Our target is an actinomycete Delta(5)-3-ketosteroid isomerase, with this sequence: MSAAATAPEQIRATAQSYVDALVAGDLEAVMALYADDATVEDPVGGGTVHEGAEAIRAFYSSVVALKIEAKVLETRVCGNDLLFNFEITTHFDGGSKATINVWDLMVHDAEGKVSSMRAYWTPENMS

And here is the 93-residue minibinder we start from: SEEEKQERIKETIRRELGKAAKDGDLDEAEKIIKKLEKKYKDEENAMKSLRFQKMGLERAKKADDDEEASESEKRSKKLIFELLVILLYGYSQ

Computed backbone of the complex, before any changes:
Amino acid sequence: MSAAATAPEQIRATAQSYVDALVAGDLEAVMALYADDATVEDPVGGGTVHEGAEAIRAFYSSVVALKIEAKVLETRVCGNDLLFNFEITTHFDGGSKATINVWDLMVHDAEGKVSSMRAYWTPENMS
Amino acid sequence: SEEEKQERIKETIRRELGKAAKDGDLDEAEKIIKKLEKKYKDEENAMKSLRFQKMGLERAKKADDDEEASESEKRSKKLIFELLVILLYGYSQ
Repeated sequence: MSAAATAPEQIRATAQSYVDALVAGDLEAVMALYADDATVEDPVGGGTVHEGAEAIRAFYSSVVALKIEAKVLETRVCGNDLLFNFEITTHFDGGSKATINVWDLMVHDAEGKVSSMRAYWTPENMS
Repeated sequence: SEEEKQERIKETIRRELGKAAKDGDLDEAEKIIKKLEKKYKDEENAMKSLRFQKMGLERAKKADDDEEASESEKRSKKLIFELLVILLYGYSQ
């Protein structure tokens, strides 16, 4: 048995696992995708790089507190990199909503964990 | 530590902008952003985040000033601004 976590199919599956975890509000499922020493920059250029499990958990604690739906639109796998496009919609009290169209680059390590995540979006990609 | 300083800066920005963003008070948000830019002019990370907030504010103000924009569009742009505060600075309460 090869290391299934580095196979292209396993790398591609991270996109849906990530979106499902966010929609479920499942912080532990989000954290399970990441290496302990991973980094997250979301958005790229926004002024924060979350380094390590503690910082990443704090960031996603804020995200999963939101009422979210999301869907994967496109995935590409090259080597250990997953590049994927998805929409994430936050629902506010009173029925209003906001949607972000995001491109994520997720670099996987040899164990199949995400070691680097960079999310590409700006206010121009919000609607 | 440097990490503690950066967290305190983010907490300050979240606290000051969060109220104006939640209230949809775009004029107050603009004043706060200008004040924070002066306060943190030498803090590269803070300035990067404030640039994103300025982009969101400008989009919200354009919708608010647009005679043809619906009330729903105006509300949506203000909520997008509030969401930016959460995503850039975290959710503490």

The site on the target takes in a glycine-rich loop from Asp42 to Gly47, a stretch from Trp121 to Ser127, strands around Phe92 and a helix bearing Ser62. The binder meets it mainly with helices 3 and 4. The structures are computed, and every verdict on binding comes from a prediction about the interface, with nothing measured. Each step is built on, and compared with, the best design so far, the current lead.

We begin on binder helix 4, changing Leu84 to Phe. The leucine rests against target Trp121, Pro123 and Met126. The mutation is predicted to impair binding. Phenylalanine keeps those partners, but binder Phe52 gains contact with target Trp121 and loses Gly45 and Gly46, so the larger ring probably disturbs its neighbour.

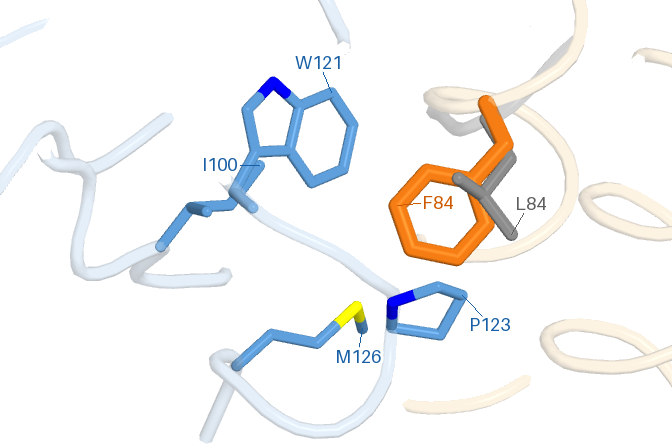
Leu84 to Phe, with the old side chain gray, the new one orange, and target Ile100, Trp121, Pro123 and Met126 blue. Throughout, dashed lines are the polar contacts of just the one model drawn; the text goes by what most predictions agree on, which may be fewer bonds.

Next, on helix 3, we take Gly56 to Tyr. The glycine only grazes target Pro123. The modelled interaction gets weaker. Tyrosine does lie against the proline, but binder Ser49 and Arg59 lose their hydrogen bonds to the backbone of target Gly46 and Met126, respectively. There may be too little room for a ring.

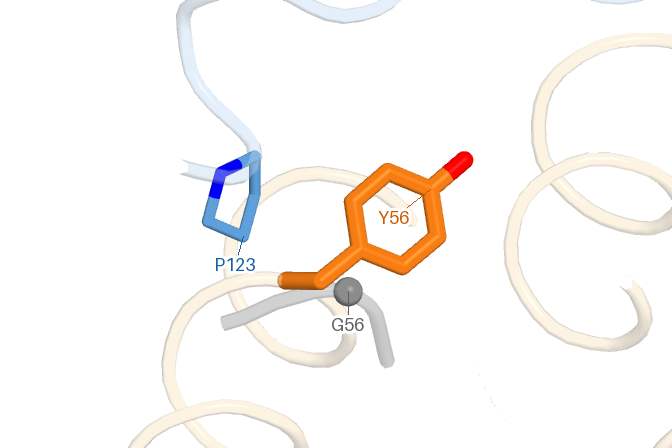
Gly56 to Tyr, beside target Pro123.

Now we pair Arg59 to Glu with Leu84 to Phe. The arginine, on helix 3, hydrogen bonds to the backbone of target Pro123 and Met126, residues the leucine also touches. The pair is predicted to be deleterious. Phe84 keeps the leucine's partners, while Glu59 loses the hydrogen bonds and brings a like charge near target Glu124. Repulsion is plausible, though Phe84 was already unfavorable alone.

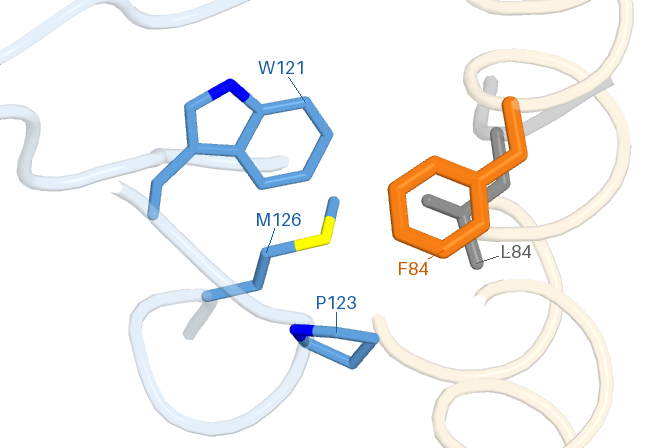
Leu84 to Phe, among target Trp121, Pro123 and Met126.

Another step combines Arg59 to Gln with Leu79 to Tyr. The arginine holds the target backbone as before, and the leucine, on helix 4, touches target Phe92 and Ser96. Predicted binding falls sharply. The binder adopts a different pose, with Gln59 bonding to the backbone of target Asp93 and Tyr79 scarcely reaching target Ser62. We cannot tell which mutation drives the move.

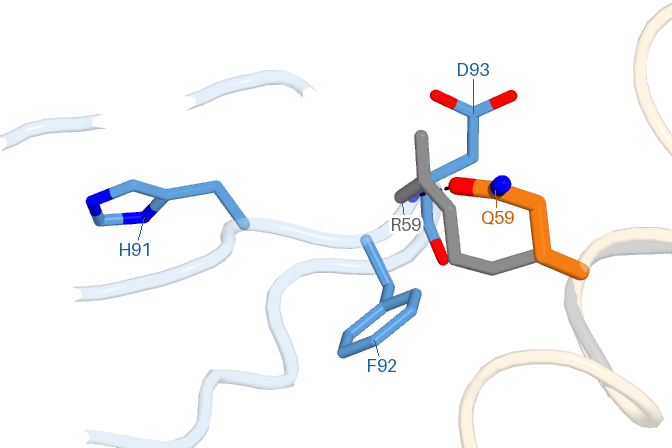
Arg59 to Gln, with the old binder laid onto the new pose near target His91, Phe92 and Asp93.

What about Leu79 to Ala, at that same spot against target Phe92 and Ser96? This is predicted to improve binding, and it becomes the current lead. Alanine still touches Phe92, while binder Glu82 now reaches that ring and binder Leu83 reaches target Ile100. A small side chain may let helix 4 settle better against the strands.

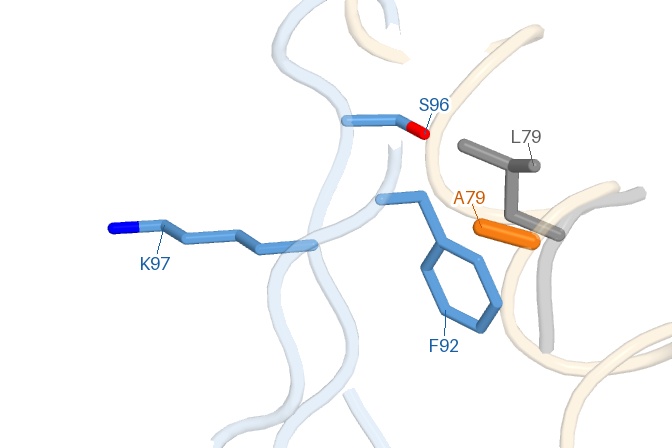
Leu79 to Ala, near target Phe92, Ser96 and Lys97.

Carrying Ala79 forward, we try Lys48 to Thr and Ser76 to Gln. The lysine, on helix 3, lies along target Gly45 and Gly47; the serine, on helix 4, brushes target Lys97. Together they are predicted to impair binding. Thr48 touches target Gly46 and Gly47, and Gln76 bonds to the backbone of target Ser127. However, the backbone hydrogen bond between binder Ser49 and target Gly46 disappears, which may outweigh those gains.

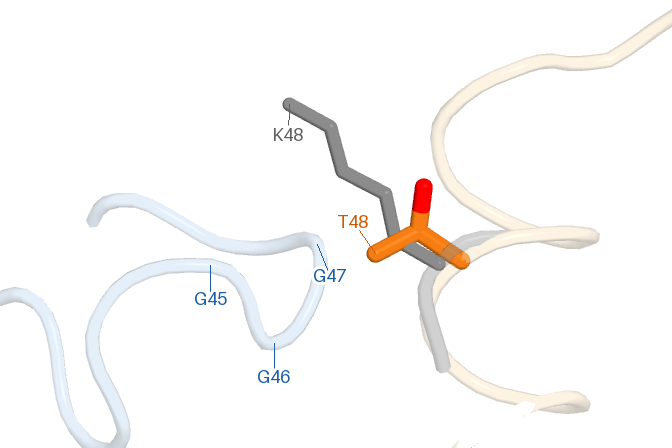
Lys48 to Thr, along target Gly45, Gly46 and Gly47.

Then come Arg51 to Leu and Lys77 to Ala, at binder positions that just skim target Gly45 and Ser127, respectively. The step is predicted to be neutral, and we keep the current lead. Neither replacement makes steady contact, suggesting that both positions are peripheral.

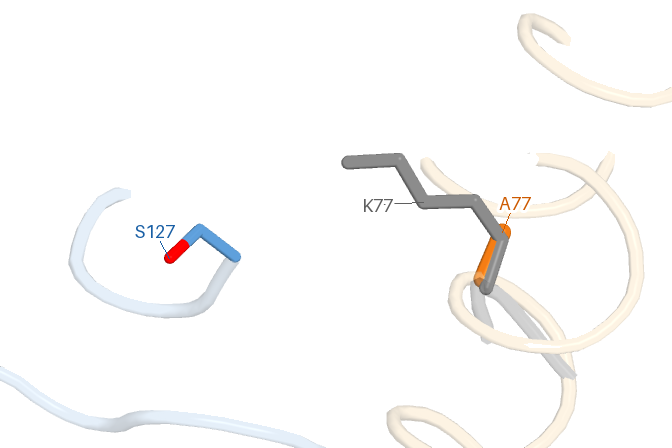
Lys77 to Ala, near target Ser127.

Consider Lys10 to Gln with Phe52 to Ser. The lysine, on helix 1, hardly meets target Thr48. The phenylalanine, on helix 3, spans target Pro43, Gly45, Gly46, Thr122 and Pro123. The modelled interaction gets much weaker. Gln10 gains a hydrogen bond to Thr48, but Ser52 retains only a trace of contact with Pro123. Losing the ring that bridges the target's loops is the likely cause, although the mutations are not separated.

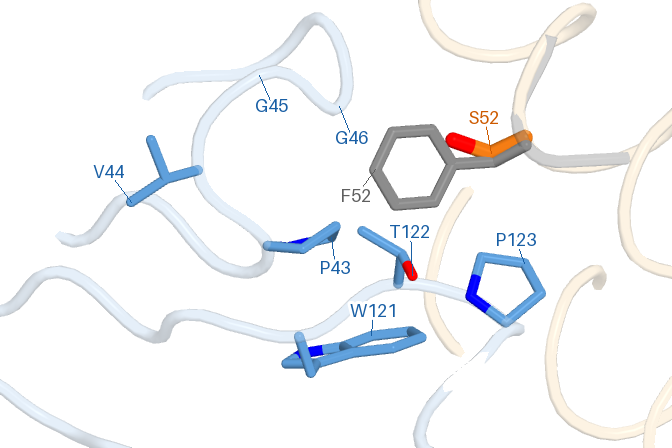
Phe52 to Ser, between target Pro43 to Gly46 and Trp121 to Pro123.

On helix 4, Arg75 to Glu reverses a charge in glancing contact with target Ser96. Predicted binding is essentially unchanged, and the current lead stays. Glutamate is just as loosely engaged, so charge here probably matters little.

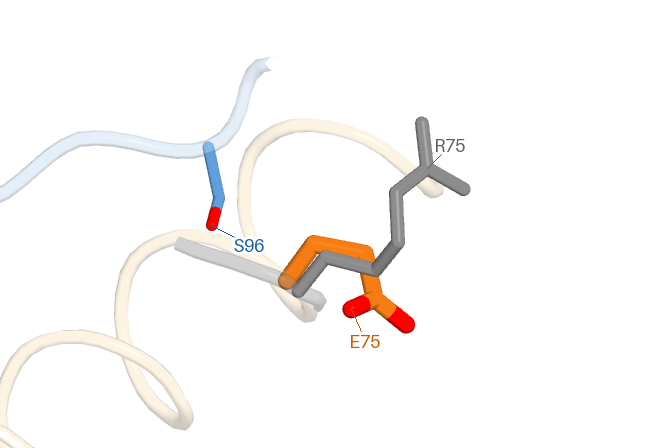
Arg75 to Glu, beside target Ser96.

Now take Phe52 to Tyr together with Leu87 to Arg. The phenylalanine bridges the target's loops, and the leucine, on helix 4, leans on target Trp121. The combination is predicted to be beneficial, and both mutations join the current lead. Tyr52 preserves the ring's contacts and adds a hydrogen bond to the backbone of target Val44. Arg87 stays against Trp121 and forms a salt bridge with target Asp42. Each adds a polar interaction while keeping its packing, so either or both could explain the gain.

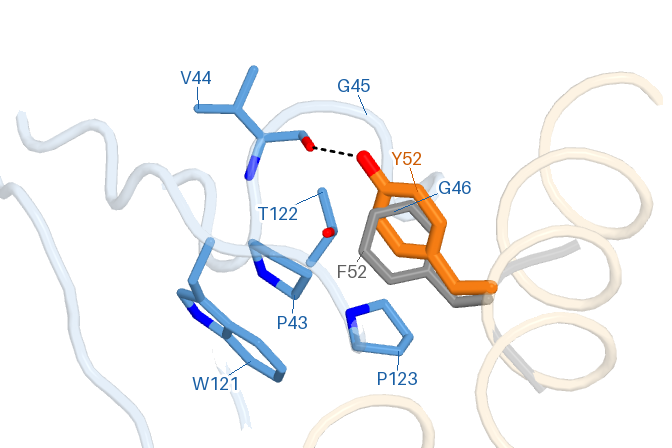
Phe52 to Tyr, with target Pro43 to Gly46 and Trp121 to Pro123.

From there we change Leu84 to Tyr and Arg87 to His. The leucine sits against target Trp121, Pro123 and Met126, and the arginine pairs with target Asp42. This is predicted to be strongly deleterious. Tyr84 keeps the same neighbours. His87 hydrogen bonds to Asp42 and touches target Phe59 and Trp121, but the salt bridge is gone. A mostly uncharged histidine and extra bulk at binder position 84 may both contribute.

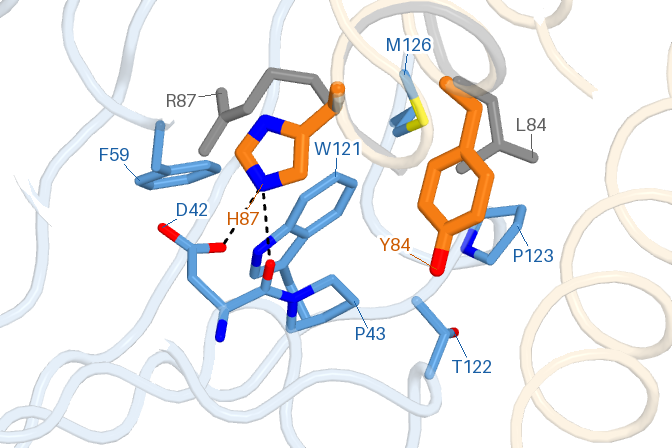
Arg87 to His and Leu84 to Tyr, among target Asp42, Phe59, Trp121, Pro123 and Met126.

In the loop after helix 4, we change Gly90 to His, at a position that lightly touches target Ser62. The prediction is neutral, so glycine stays. Histidine's contact is equally faint. Binder Tyr91 loses its hold on Ser62, and binder Arg59 its bond to target Met126, so the contacts do not readily explain the tie.

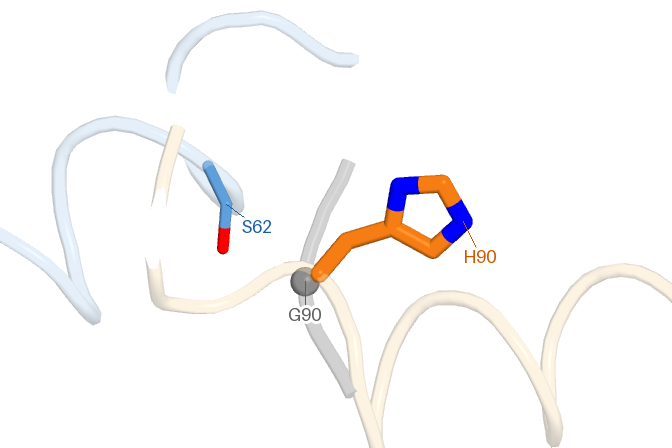
Gly90 to His, near target Ser62.

Back on helix 4, Glu82 to Lys alters a side chain lying against target Phe92. The modelled interaction holds steady, and the mutation is not kept. Lysine touches the same ring, which suggests that the carbon stem matters more than the charge at its tip.

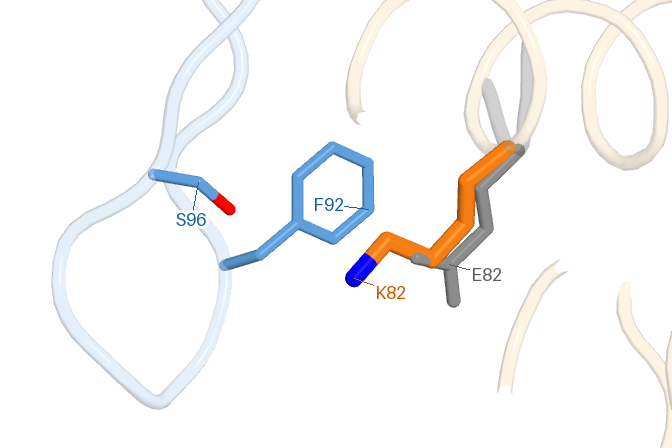
Glu82 to Lys, beside target Phe92 and Ser96.

We repeat Glu82 to Lys, beside target Phe92, and add Met55 to Arg. The methionine, on helix 3, contacts target Pro123 and Glu124. The pair is predicted to be neutral, leaving the current lead in place. Lys82 keeps the ring contact and Arg55 forms a salt bridge with Glu124, while binder Tyr52 loses target Thr122. That loss, or the cost of drawing charges out of water, may cancel the benefit.

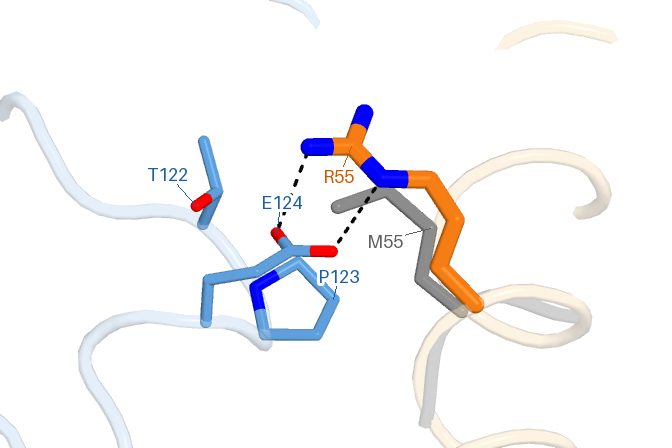
Met55 to Arg, with target Thr122, Pro123 and Glu124.

Next are Glu82 to Leu and Arg87 to Lys. The glutamate touches target Phe92; the arginine engages target Asp42 and Trp121. This step is predicted to impair binding severely. The pose shifts, Leu82 has no stable partner, and Lys87 merely brushes target Leu66, with no salt bridge. Positive charge alone may not replace arginine's reach and broad hydrogen-bonding tip, though Leu82 could share the blame.

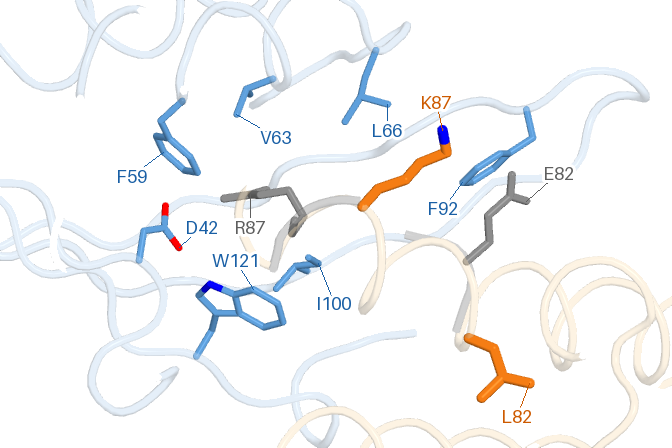
Arg87 to Lys and Glu82 to Leu, with target Asp42, Leu66, Phe92 and Trp121.

We turn to Arg59 to Val with Leu84 to Trp. Both original residues engage target Pro123 and Met126, the arginine through backbone hydrogen bonds and the leucine through packing. The modelled interaction gets far weaker. Val59 makes no lasting contact. Trp84 spreads onto target Pro43 and Thr122, while binder Tyr52 loses target Pro123. Lost hydrogen bonds and crowding are both plausible causes.

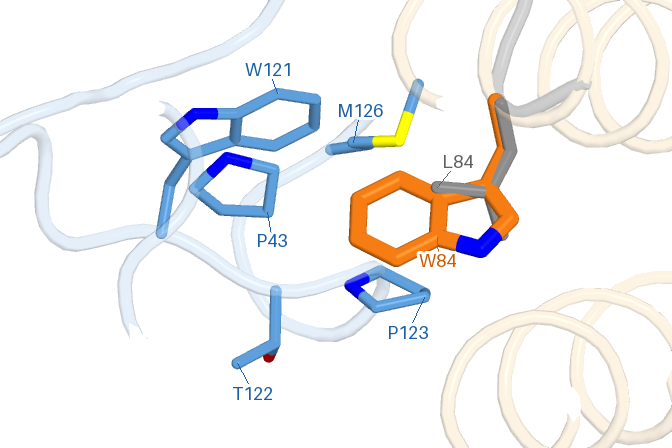
Leu84 to Trp, among target Pro43, Trp121, Thr122, Pro123 and Met126.

On helix 4 we try Ser76 to Arg and Ile80 to Val. The serine grazes target Lys97, and the isoleucine contacts target Ala98, Met126 and Ser127. Predicted binding hardly moves, and neither is kept. Valine retains all those partners, so the smaller side chain seems sufficient. Arg76 reaches Lys97 and Ser127, but repulsion from the lysine may offset the added contact.

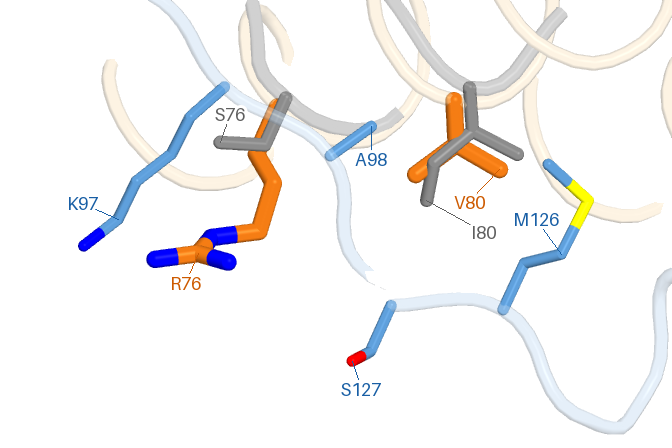
Ile80 to Val and Ser76 to Arg, near target Lys97, Ala98, Met126 and Ser127.

Over on helix 1, Lys10 to Arg changes a residue at the fringe of target Thr48 and His50. It is predicted to be neutral, so lysine remains. Arginine rests on Thr48 and hydrogen bonds to it, but such a bond at the rim may be worth little in competition with water.

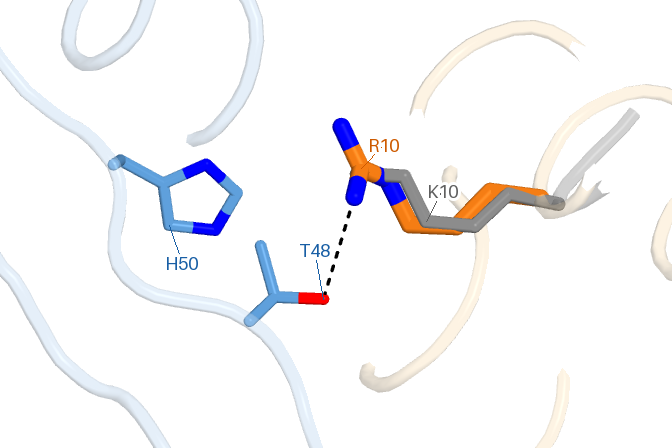
Lys10 to Arg, beside target Thr48 and His50.

Now we combine Ile80 to Ala with Leu88 to Phe, both on helix 4. The isoleucine touches target Ala98, Met126 and Ser127, and the leucine touches target Pro43. The modelled interaction gets stronger, making this the current lead. Ala80 keeps only Met126, while Phe88 extends from Pro43 to target Gly46 and Trp121. The ring may fill spare space while alanine eases the helix's fit, but we cannot credit either alone.

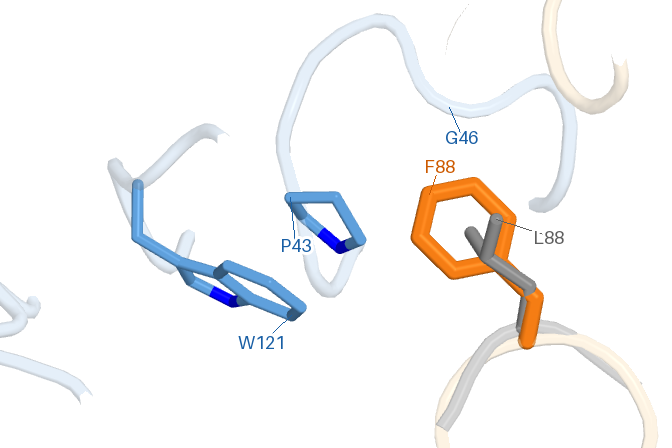
Leu88 to Phe, against target Pro43, Gly46 and Trp121.

That design is the best of the series, carrying Tyr52, Ala79, Ala80, Arg87 and Phe88. It is predicted to bind far better than the start, and its interface is modelled with confidence.

Here is its sequence: SEEEKQERIKETIRRELGKAAKDGDLDEAEKIIKKLEKKYKDEENAMKSLRYQKMGLERAKKADDDEEASESEKRSKKAAFELLVIRFYGYSQ

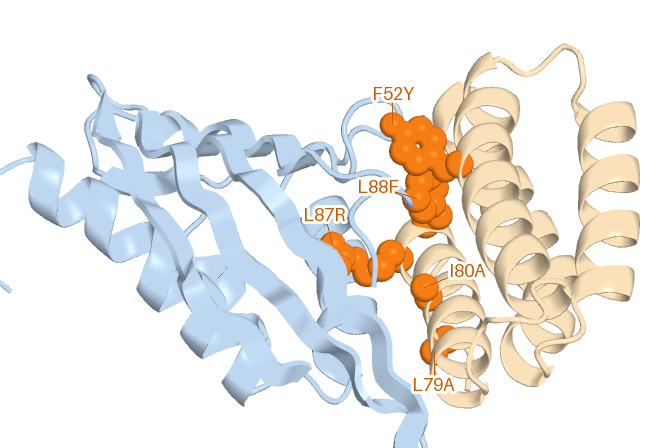
The final complex, with the target pale blue, the binder pale orange and side chains that differ from the start as orange spheres.

So what does this target want? On binder helix 3, the predictions favor an aromatic ring at 52 bridging the target's loops, with tyrosine also bonding to the backbone of target Val44. They favor preserving the hydrogen bonds from binder Ser49 to target Gly46 and from binder Arg59 to target Pro123, although Arg59 is never changed alone.

On helix 4, they favor alanine at 79 beside target Phe92, leucine at 84, and arginine at 87 facing target Asp42, along with a small residue at 80 paired with phenylalanine at 88. The evidence for 52, 80, 87 and 88 comes only from paired mutations. Extra polar contacts at the rim bring little predicted gain. The things to avoid, by these predictions, are aromatic bulk at binder positions 56 and 84, removing the ring at 52, and giving up the arginines at 59 and 87.